The target is Leucine Rich repeats (2 copies), from Blastopirellula.

Target sequence: MPDADPTELIDTLRQLGAKLRLRKSGRLHTVDFSPCGAAITEEHLALLDAAQKLEELDLSGTSVTDVGVERLVAYKGLKLLTLTGSQVSADGVKLLRKRMIGCRIVFLETR

Starting antibody Fv, with its heavy chain (HC) and light chain (LC) each numbered sequentially: VH: QVQLVQSGAEVKKPGASVKVSCKAFGYNFTIEFMHWVRQAPGQGLEWVGWIFPGVGSTNYAQKFQGRVTMTRDTSISTAYMELSRLRSDDTAVYYCARKENTPRALDIWGQGTMVTVSS VL: DIQMTQSPSSVSASVGDRVTIACRASESISRFVNWYQQRPGKAPQLLIYAASTLESGVPSRFSGSGSGTDFTLTINSLQPEDFATYYCQQYYFSTRTFGGGTKLEIK

This is the structural model for those sequences.
């Protein structure tokens, strides 16, 4: 079998409260941090370095800021990134859209 | 009650290594960052790095790259910081610290471990 | 590398005085500054986070302000228990940097 993502990573993400979608191989497809809310910061993005084929990432309602943009642009396989209600600025989103060609970035203005 | 309890004082010679432990109580050790901060006698605070115990990820201050190793044993909720090739200017109190409720702030601290490096 | 420069390095003051401590970052770090209080022989204790928000249980005589590069901690009516060393700390980047500290002494 192809290498699954580490069991420690999967278990830790579940303990944080993230919703996960796994491929048949055991590799993460989707990590949804939106249920975790403000407890998730750009430091938690370092955990995803162990995810081999991550395609979708939902950071809605998290405390991730423009500081996280540098790490996010490094995830070249990402196809969907949701930032609605995060602390990433409109300028940070513009930079992500320029740098992450092939990734749909969802950033819906709220109030 | 959230608490961090550290190992006892150490006296080492230059060139040796030291390993300080920090046992965590009262929270889920695997999902919270653990930071290490040191303070030389009469000096200010200096951040050494952090470990995320659930996966073992680390981030070290540039000054300590290559000399510090942070590890953990999740079965006993204990973090470790090892500093190698000790010099006299590594003499300091070493603290473990974490956030509890305040984002990105270190609001829970261990009692400190004095490490003395002398000839 | 972010540098955090605190001033003054020490200050002597009397009970009842207003004291202001400054911290300057070498780059803009938004509001991502904490302030810690450290009494002799004790571990640091968090006082203020996000530049201006008081930690639970901290007396209202403490206040913080600033954004960008310049930050201040103010004690409006100094009490005997406030004589300690104070540190600012940035957390804008994945590393952390403390200021050099300000020792507050009773006159």
């Amino acid at each position: 079998m192809p290498d699954a993502d580490p069991t420690e990573l999967i278990d830790t993400l579940r303990q944080l409260g993230a919703k996960l979608r796994l491929r048949k191989s055991g590799r993460l497809h989707t990590v949804d941090f939106s249920p975790c809310g403000a407890a998730i910061t750009e430091e938690h993005l370092a955990l995803l370095d162990a995810a081999q084929k991550l395609e979708e990432l939902d950071l809605s309602g998290t405390s991730v800021t423009d500081v996280g943009v540098e790490r996010l642009v490094a995830y070249k396989g990402l196809k969907l990134l949701t930032l609605t209600g995060s602390q990433v600025s409109a300028d940070g989103v513009k930079l992500l859209r320029k740098r992450m060609i092939g990734c749909r970035i969802v950033f819906l203005e709220t109030r | 009650q959230v608490q961090l309890v550290q190992s006892g004082a150490e006296v080492k010679k230059p060139g040796a290594s030291v390993k300080v432990s920090c046992k965590a109580f009262g929270y889920n050790f695997t999902i919270e960052f653990m930071h290490w901060v040191r303070q030389a006698p009469g000096q200010g605070l200096e951040w050494v790095g952090w470990i995320f115990p659930g996966v073992g990820s680390t981030n070290y201050a540039q000054k300590f790259q290559g000399r510090v190793t942070m590890t953990r044993d999740t079965s006993i909720s204990t973090a470790y910081m090892e500093l190698s090739r000790l010099r006299s200017d590594d003499t300091a109190v070493y603290y473990c610290a974490r956030k509890e409720n305040t984002p990105r702030a270190l609001d829970i601290w261990g009692q400190g471990t004095m490490v003395t490096v002398s000839s | 590398d972010i540098q955090m420069t605190q001033s003054p390095s020490s200050v002597s003051a009397s009970v009842g005085d207003r004291v202001t401590i400054a911290c300057r970052a070498s780059e803009s770090i938004s509001r991502f500054v904490n302030w810690y209080q450290q009494r002799p022989g004790k571990a640091p204790q968090l006082l203020i986070y996000a530049a201006s928000t008081l930690e639970s249980g901290v007396p209202s005589r403490f206040s913080g302000s600033g954004s960008g590069t310049d930050f201040t901690l103010t004690i409006n009516s100094l009490q005997p228990e406030d004589f300690a060393t104070y540190y600012c700390q940035q957390y804008y980047f994945s590393t952390r940097t403390f200021g050099g500290g300000t020792k507050l002494e009773i006159k």

All structures and effects on binding described here are predicted by computation, and none is measured.

## Trial 1: HC Arg104 to Asn and LC Tyr92 to Trp

The starting design is the template until a variant outranks it. Here HC Arg104, in CDR-H3, becomes Asn, and LC Tyr92, in CDR-L3, becomes Trp. On the target, the arginine rests against Thr41, forms a salt bridge with Glu42 and hydrogen-bonds to the Ser63 backbone, while the tyrosine lies against Val67.

The pair ranks worse and is dropped. The variant cannot be placed reliably on the target, so its contacts are unknown, and neither change can be blamed alone.

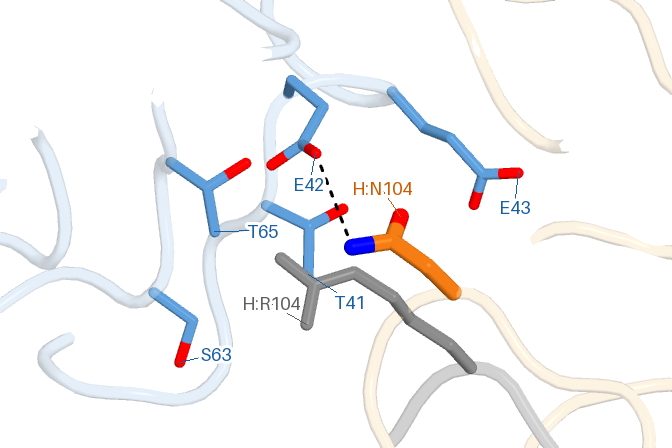
HC Arg104 (gray) to Asn (orange), with target residues including Thr41, Glu42 and Ser63 in blue. Dashes in these pictures mark polar contacts in a single prediction; the text follows the consensus of the predictions, so the two can differ.

## Trial 2: LC Phe93 to Asp

LC Phe93, a CDR-L3 residue that only grazes target Val67, becomes Asp.

The change is predicted to be harmful, so Phe stays. No dependable bound structure emerges, though a carboxylate may be poorly suited to a spot beside a nonpolar valine.

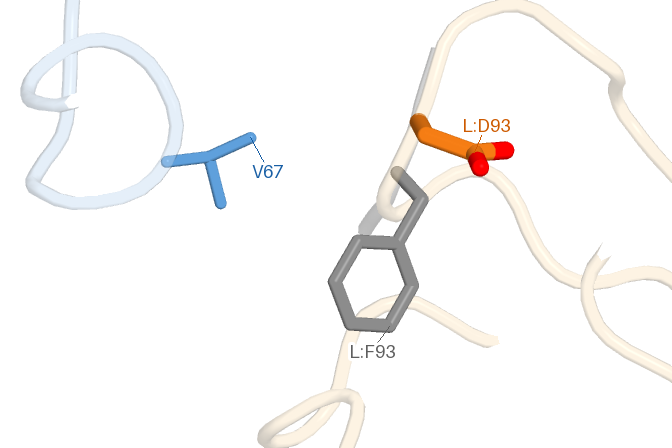
LC Phe93 to Asp, beside target Val67.

## Trial 3: LC Phe93 to Trp

The same LC Phe93, with its faint contact to target Val67, now becomes Trp.

This variant ranks lower and is set aside. Its placement is uncertain too, so crowding by the larger ring is only a possible explanation.

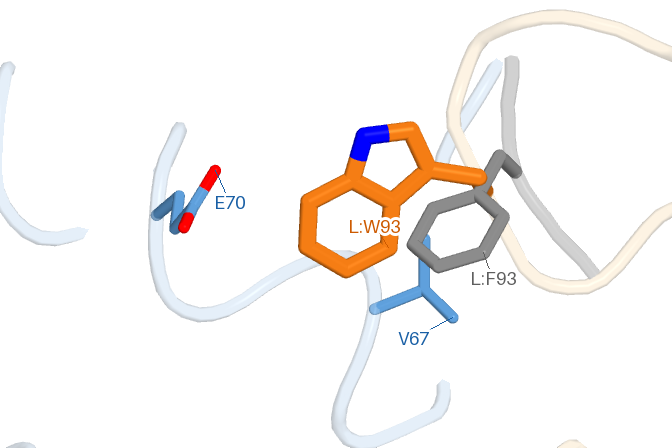
LC Phe93 to Trp, with target Val67 and Glu70.

## Trial 4: HC Ser57 to Lys

In CDR-H2, HC Ser57 scarcely reaches target Leu47. It changes to Lys.

The variant ranks far better and becomes the template. The lysine lies against target Ala46 and forms a salt bridge with target Asp49. Its length and positive charge probably let it use an acidic site on this helix that serine cannot reach.

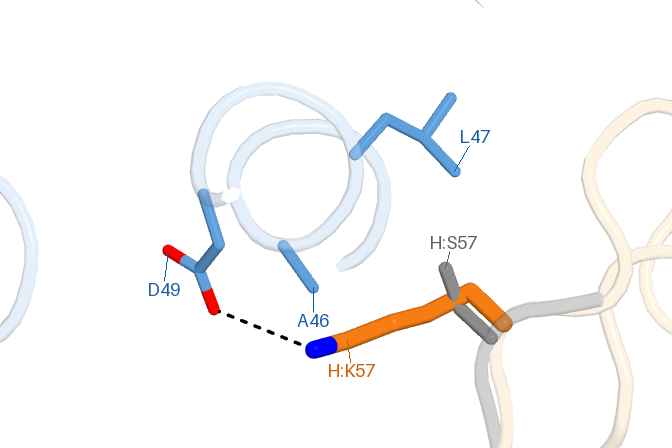
HC Ser57 to Lys, with target Ala46, Leu47 and Asp49.

## Trial 5: HC Phe33 to Leu

HC Phe33, in CDR-H1, sets its ring against target Glu43 and His44. It changes to Leu.

The result ranks far worse, and the template keeps Phe. Leucine holds on to target Glu43 but loses His44. Nearby, HC Phe52 trades target Thr12 for His44, and HC Val55 picks up target Leu47. A branched side chain seems unable to cover the same surface as the flat ring, even with its neighbours adjusting.

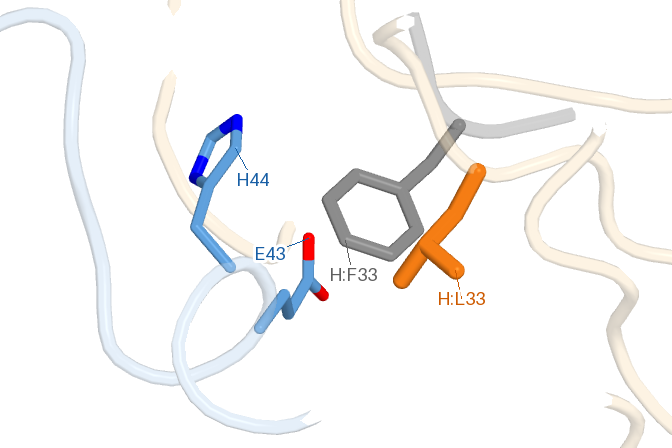
HC Phe33 to Leu, with target Glu43 and His44.

## Trial 6: HC Phe33 to His and LC Phe32 to Tyr

HC Phe33, which contacts target Glu43 and His44, becomes His. At the same time LC Phe32, a CDR-L1 residue resting on target Thr65, becomes Tyr.

Together they are predicted to be very harmful, and neither is kept. Both new rings retain the old partners, so the contacts do not explain the drop. Each change adds polarity, but this trial cannot separate their effects.

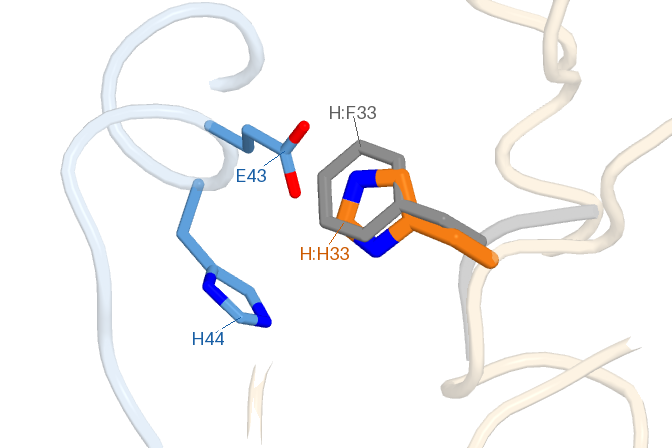
HC Phe33 to His, with target Glu43 and His44.

## Trial 7: LC Ser94 to Thr

LC Ser94, in CDR-L3, just brushes target Glu43. Changing it to Thr adds a methyl group.

The ranking is essentially unchanged, and the template keeps Ser. Threonine makes no consistent contact with the target, and serine apparently has little to lose.

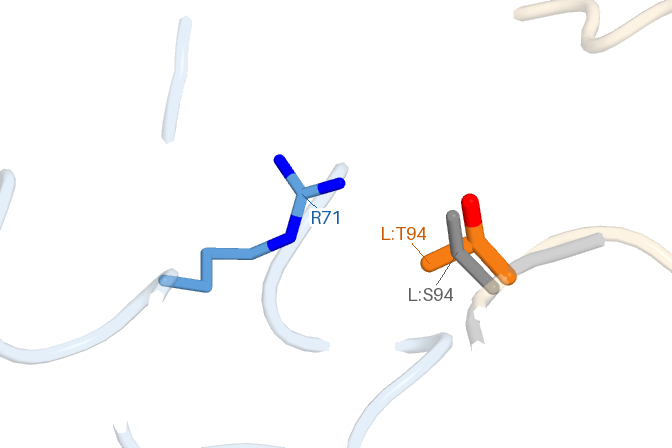
LC Ser94 to Thr, with target Arg71.

## Trial 8: HC Phe33 to Thr

The HC Phe33 ring that lies across target Glu43 and His44 is replaced by a small, polar Thr.

This ranks far lower and is discarded. Threonine touches and hydrogen-bonds to target Glu43 but misses His44. HC Trp50, Phe52 and Val55 gain contacts with target Glu43, His44 and Leu47, respectively. Meanwhile, the HC Gly54 backbone loses its hydrogen bond to target Thr12, and HC Val55 leaves target Leu9. The new contacts likely reflect rearrangement around a gap that they cannot make up for.

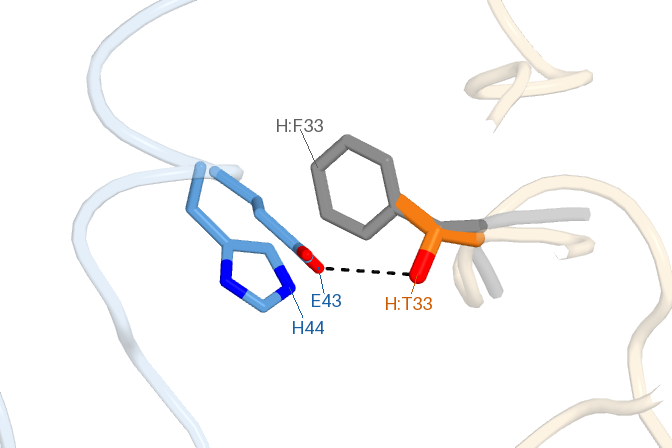
HC Phe33 to Thr, with target Glu43 and His44.

## Trial 9: HC Arg104 to Gly and LC Arg96 to Ser

HC Arg104, which pairs with target Glu42 and also engages Thr41 and Ser63, becomes Gly. LC Arg96, which forms a salt bridge from CDR-L3 to target Glu43, becomes Ser.

The variant ranks far worse, so both arginines stay. Neither replacement keeps a stable contact with the target. Removing salt bridges to adjacent glutamates is a plausible cause, though the share of each change is unknown.

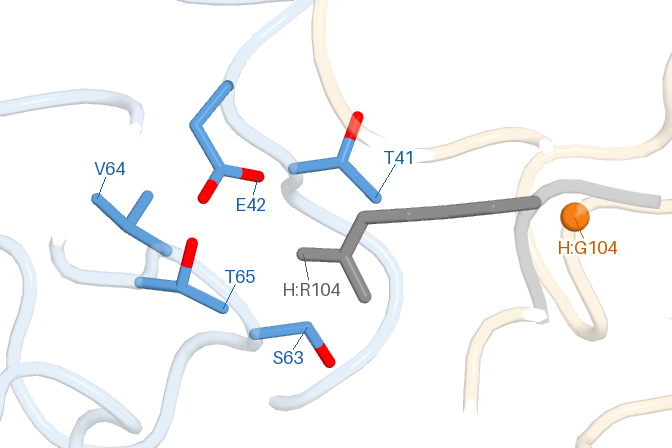
HC Arg104 to Gly, with target Thr41, Glu42 and Ser63.

## Trial 10: HC Phe33 to His

HC Phe33, the neighbour of target Glu43 and His44, changes to His with no accompanying change.

By itself, this is predicted to be very harmful and is not kept. It could therefore account for the drop in trial 6. Histidine still touches both target residues, so the contacts offer no explanation. Taken with Leu and Thr, the result suggests that the site needs both the size and the nonpolar face of a phenyl ring.

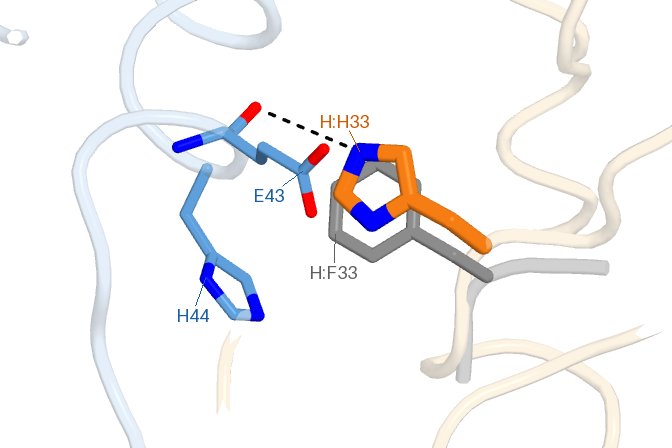
HC Phe33 to His, beside target Glu43 and His44.

## Trial 11: HC Phe52 to Trp

HC Phe52, in CDR-H2, sits against the target's helical residues Thr12 and Leu47. It changes to Trp.

The variant ranks far below the template, which stays in place. There is no trustworthy model of how it sits on the target. One possibility is that the space fits a phenyl ring but is too tight for an indole.

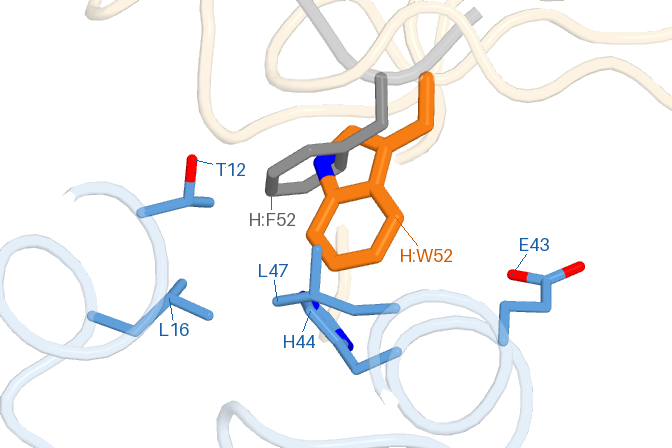
HC Phe52 to Trp, with target Thr12, His44 and Leu47.

## Trial 12: HC Thr30 to Asn and LC Ser94 to Tyr

HC Thr30, which hydrogen-bonds from CDR-H1 to target Gln15, becomes Asn. LC Ser94, in marginal contact with target Glu43, becomes Tyr.

The pair ranks better, and both changes enter the template. The asparagine loses the hydrogen bond and only skims target Thr12 and Gln15, while the tyrosine settles against target Glu42 and Arg71. The added packing may outweigh the lost bond, but neither change is tested alone, so the gain belongs to the pair.

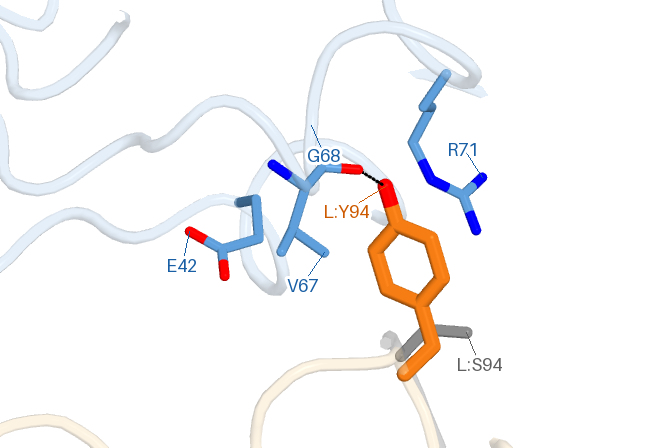
LC Ser94 to Tyr, with target Glu42, Val67 and Arg71.

## Trial 13: HC Asn30 to Glu

The new HC Asn30, lightly touching target Thr12 and Gln15, changes to Glu.

It ranks far worse, and Asn is retained. Glutamate restores a hydrogen bond to target Gln15, and LC Phe93 gains contact with target Val67, so the contacts do not account for the loss. An extra negative charge may be unwelcome near an already acidic target surface.

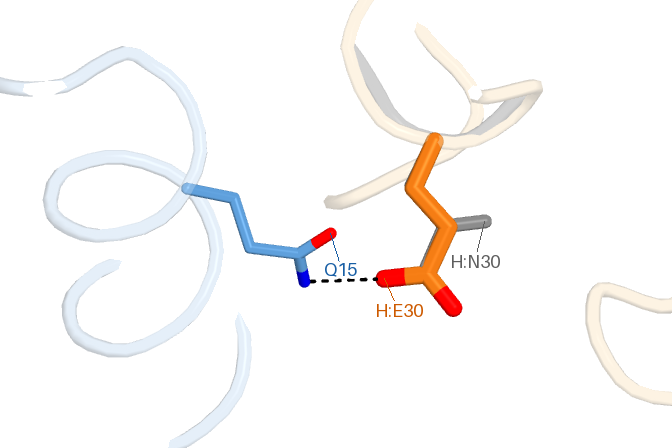
HC Asn30 to Glu, with target Gln15.

## Trial 14: LC Phe93 to Gly

LC Phe93, still at the fringe of target Val67, becomes Gly, which has no side chain.

The change is predicted to be harmless but brings no gain, so the template keeps Phe. Glycine hardly contacts target Val67, while LC Tyr94 now leans on it. The ring appears dispensable in this template. That hints that Asp and Trp, tried on an earlier template, suffer from the charge or bulk they add.

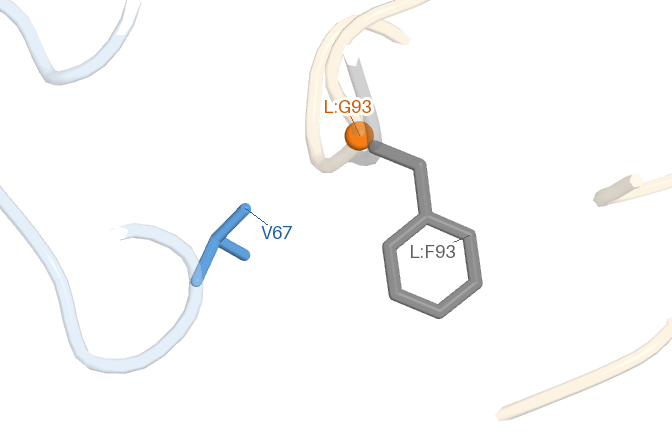
LC Phe93 to Gly, with target Val67.

## Trial 15: LC Tyr94 to Asp

LC Tyr94, lying against target Glu42 and Arg71, changes to Asp.

The two designs rank about level, and Tyr stays. Aspartate forms a salt bridge with target Arg71. Elsewhere, HC Lys99 gains a hydrogen bond to target Thr41, and LC Phe93 closes on target Val67. These interactions seem roughly to offset the lost ring packing.

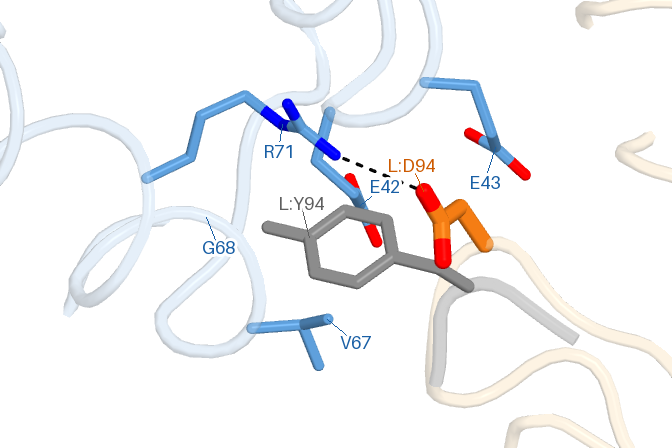
LC Tyr94 to Asp, with target Glu42, Glu43 and Arg71.

## Trial 16: HC Arg104 to Ala

HC Arg104, which engages target Thr41, Glu42 and the Ser63 backbone, is shortened to Ala.

The variant ranks lower and is not carried forward. Alanine finds no lasting contact with the target. Unlike trials 1 and 9, this one isolates the position, and it suggests that arginine contributes through a reach and charge that Asn, Gly and Ala all lack.

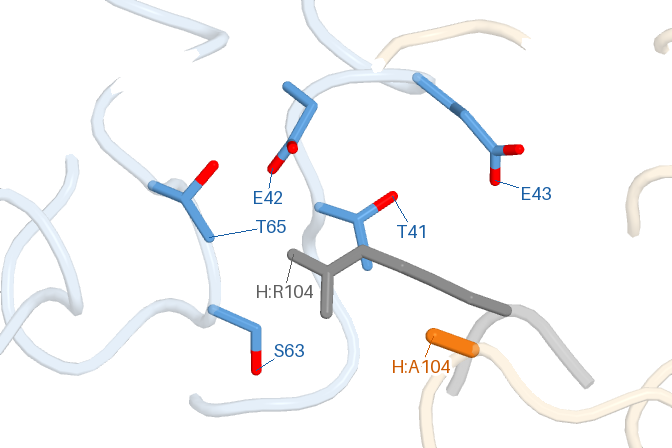
HC Arg104 to Ala, with target Thr41, Glu42 and Ser63.

## Trial 17: LC Tyr94 to Leu

LC Tyr94, whose ring meets target Glu42 and Arg71, changes to Leu.

This ranks higher and becomes the template. Leucine gives up those partners and fits against target Glu43. A medium-sized nonpolar side chain may suit the carbon stem of that glutamate, which Ser only brushes and Thr, Tyr and Asp do not engage.

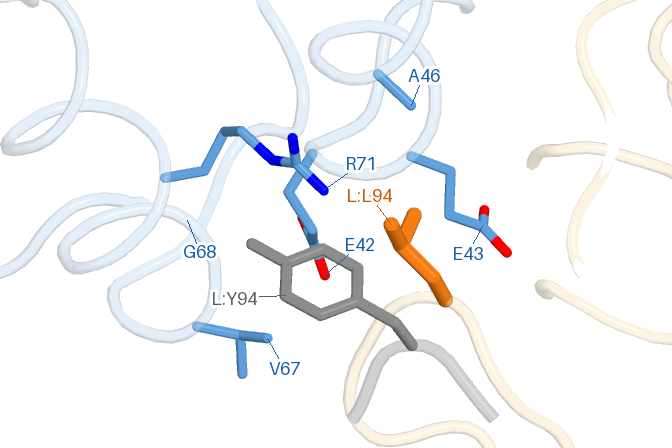
LC Tyr94 to Leu, with target Glu42, Glu43 and Arg71.

## The highest-ranked design

The best design carries HC Thr30 to Asn, HC Ser57 to Lys and LC Ser94 to Leu. It ranks far better than the start, and its interface is predicted with confidence.

Its sequence: VH: QVQLVQSGAEVKKPGASVKVSCKAFGYNFNIEFMHWVRQAPGQGLEWVGWIFPGVGKTNYAQKFQGRVTMTRDTSISTAYMELSRLRSDDTAVYYCARKENTPRALDIWGQGTMVTVSS VL: DIQMTQSPSSVSASVGDRVTIACRASESISRFVNWYQQRPGKAPQLLIYAASTLESGVPSRFSGSGSGTDFTLTINSLQPEDFATYYCQQYYFLTRTFGGGTKLEIK

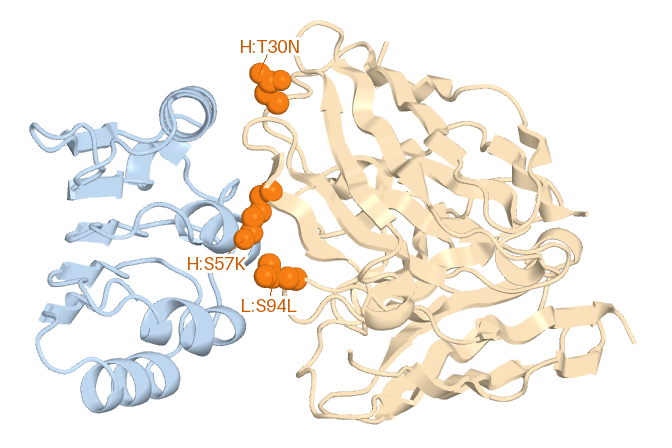
The whole complex, with the target in pale blue, the binder in pale orange and the side chains that differ from the start as orange spheres.

## What the predictions favor

The predictions favor long, positively charged side chains facing the target's acidic residues. HC Lys57 pairs with target Asp49, HC Arg104 with target Glu42, and both HC Lys99 and LC Arg96 with target Glu43. Single changes support HC Lys57 and Arg104 directly.

They also favor phenylalanine at HC 33, against target Glu43 and His44, and at HC 52, against target Thr12, His44 and Leu47. At LC 94, leucine is preferred among the residues tried.

Other modelled contacts are not tested individually. HC Ile31 and Val55 give nonpolar cover to the target helix spanning Leu9 to Leu16, and the rings of LC Phe32 and Tyr92 cover the patch at target Thr65 and Val67. HC Asn28, Gly54 and Asn101 add hydrogen bonds.

The rankings argue against smaller or more polar residues at HC 33, Trp at HC 52, short side chains at HC 104, Glu at HC 30, and Asp or Trp at LC 93, where Gly is tolerated. An added hydrogen bond does not ensure better predicted binding to this target, which appears to reward matched charge and a close nonpolar fit.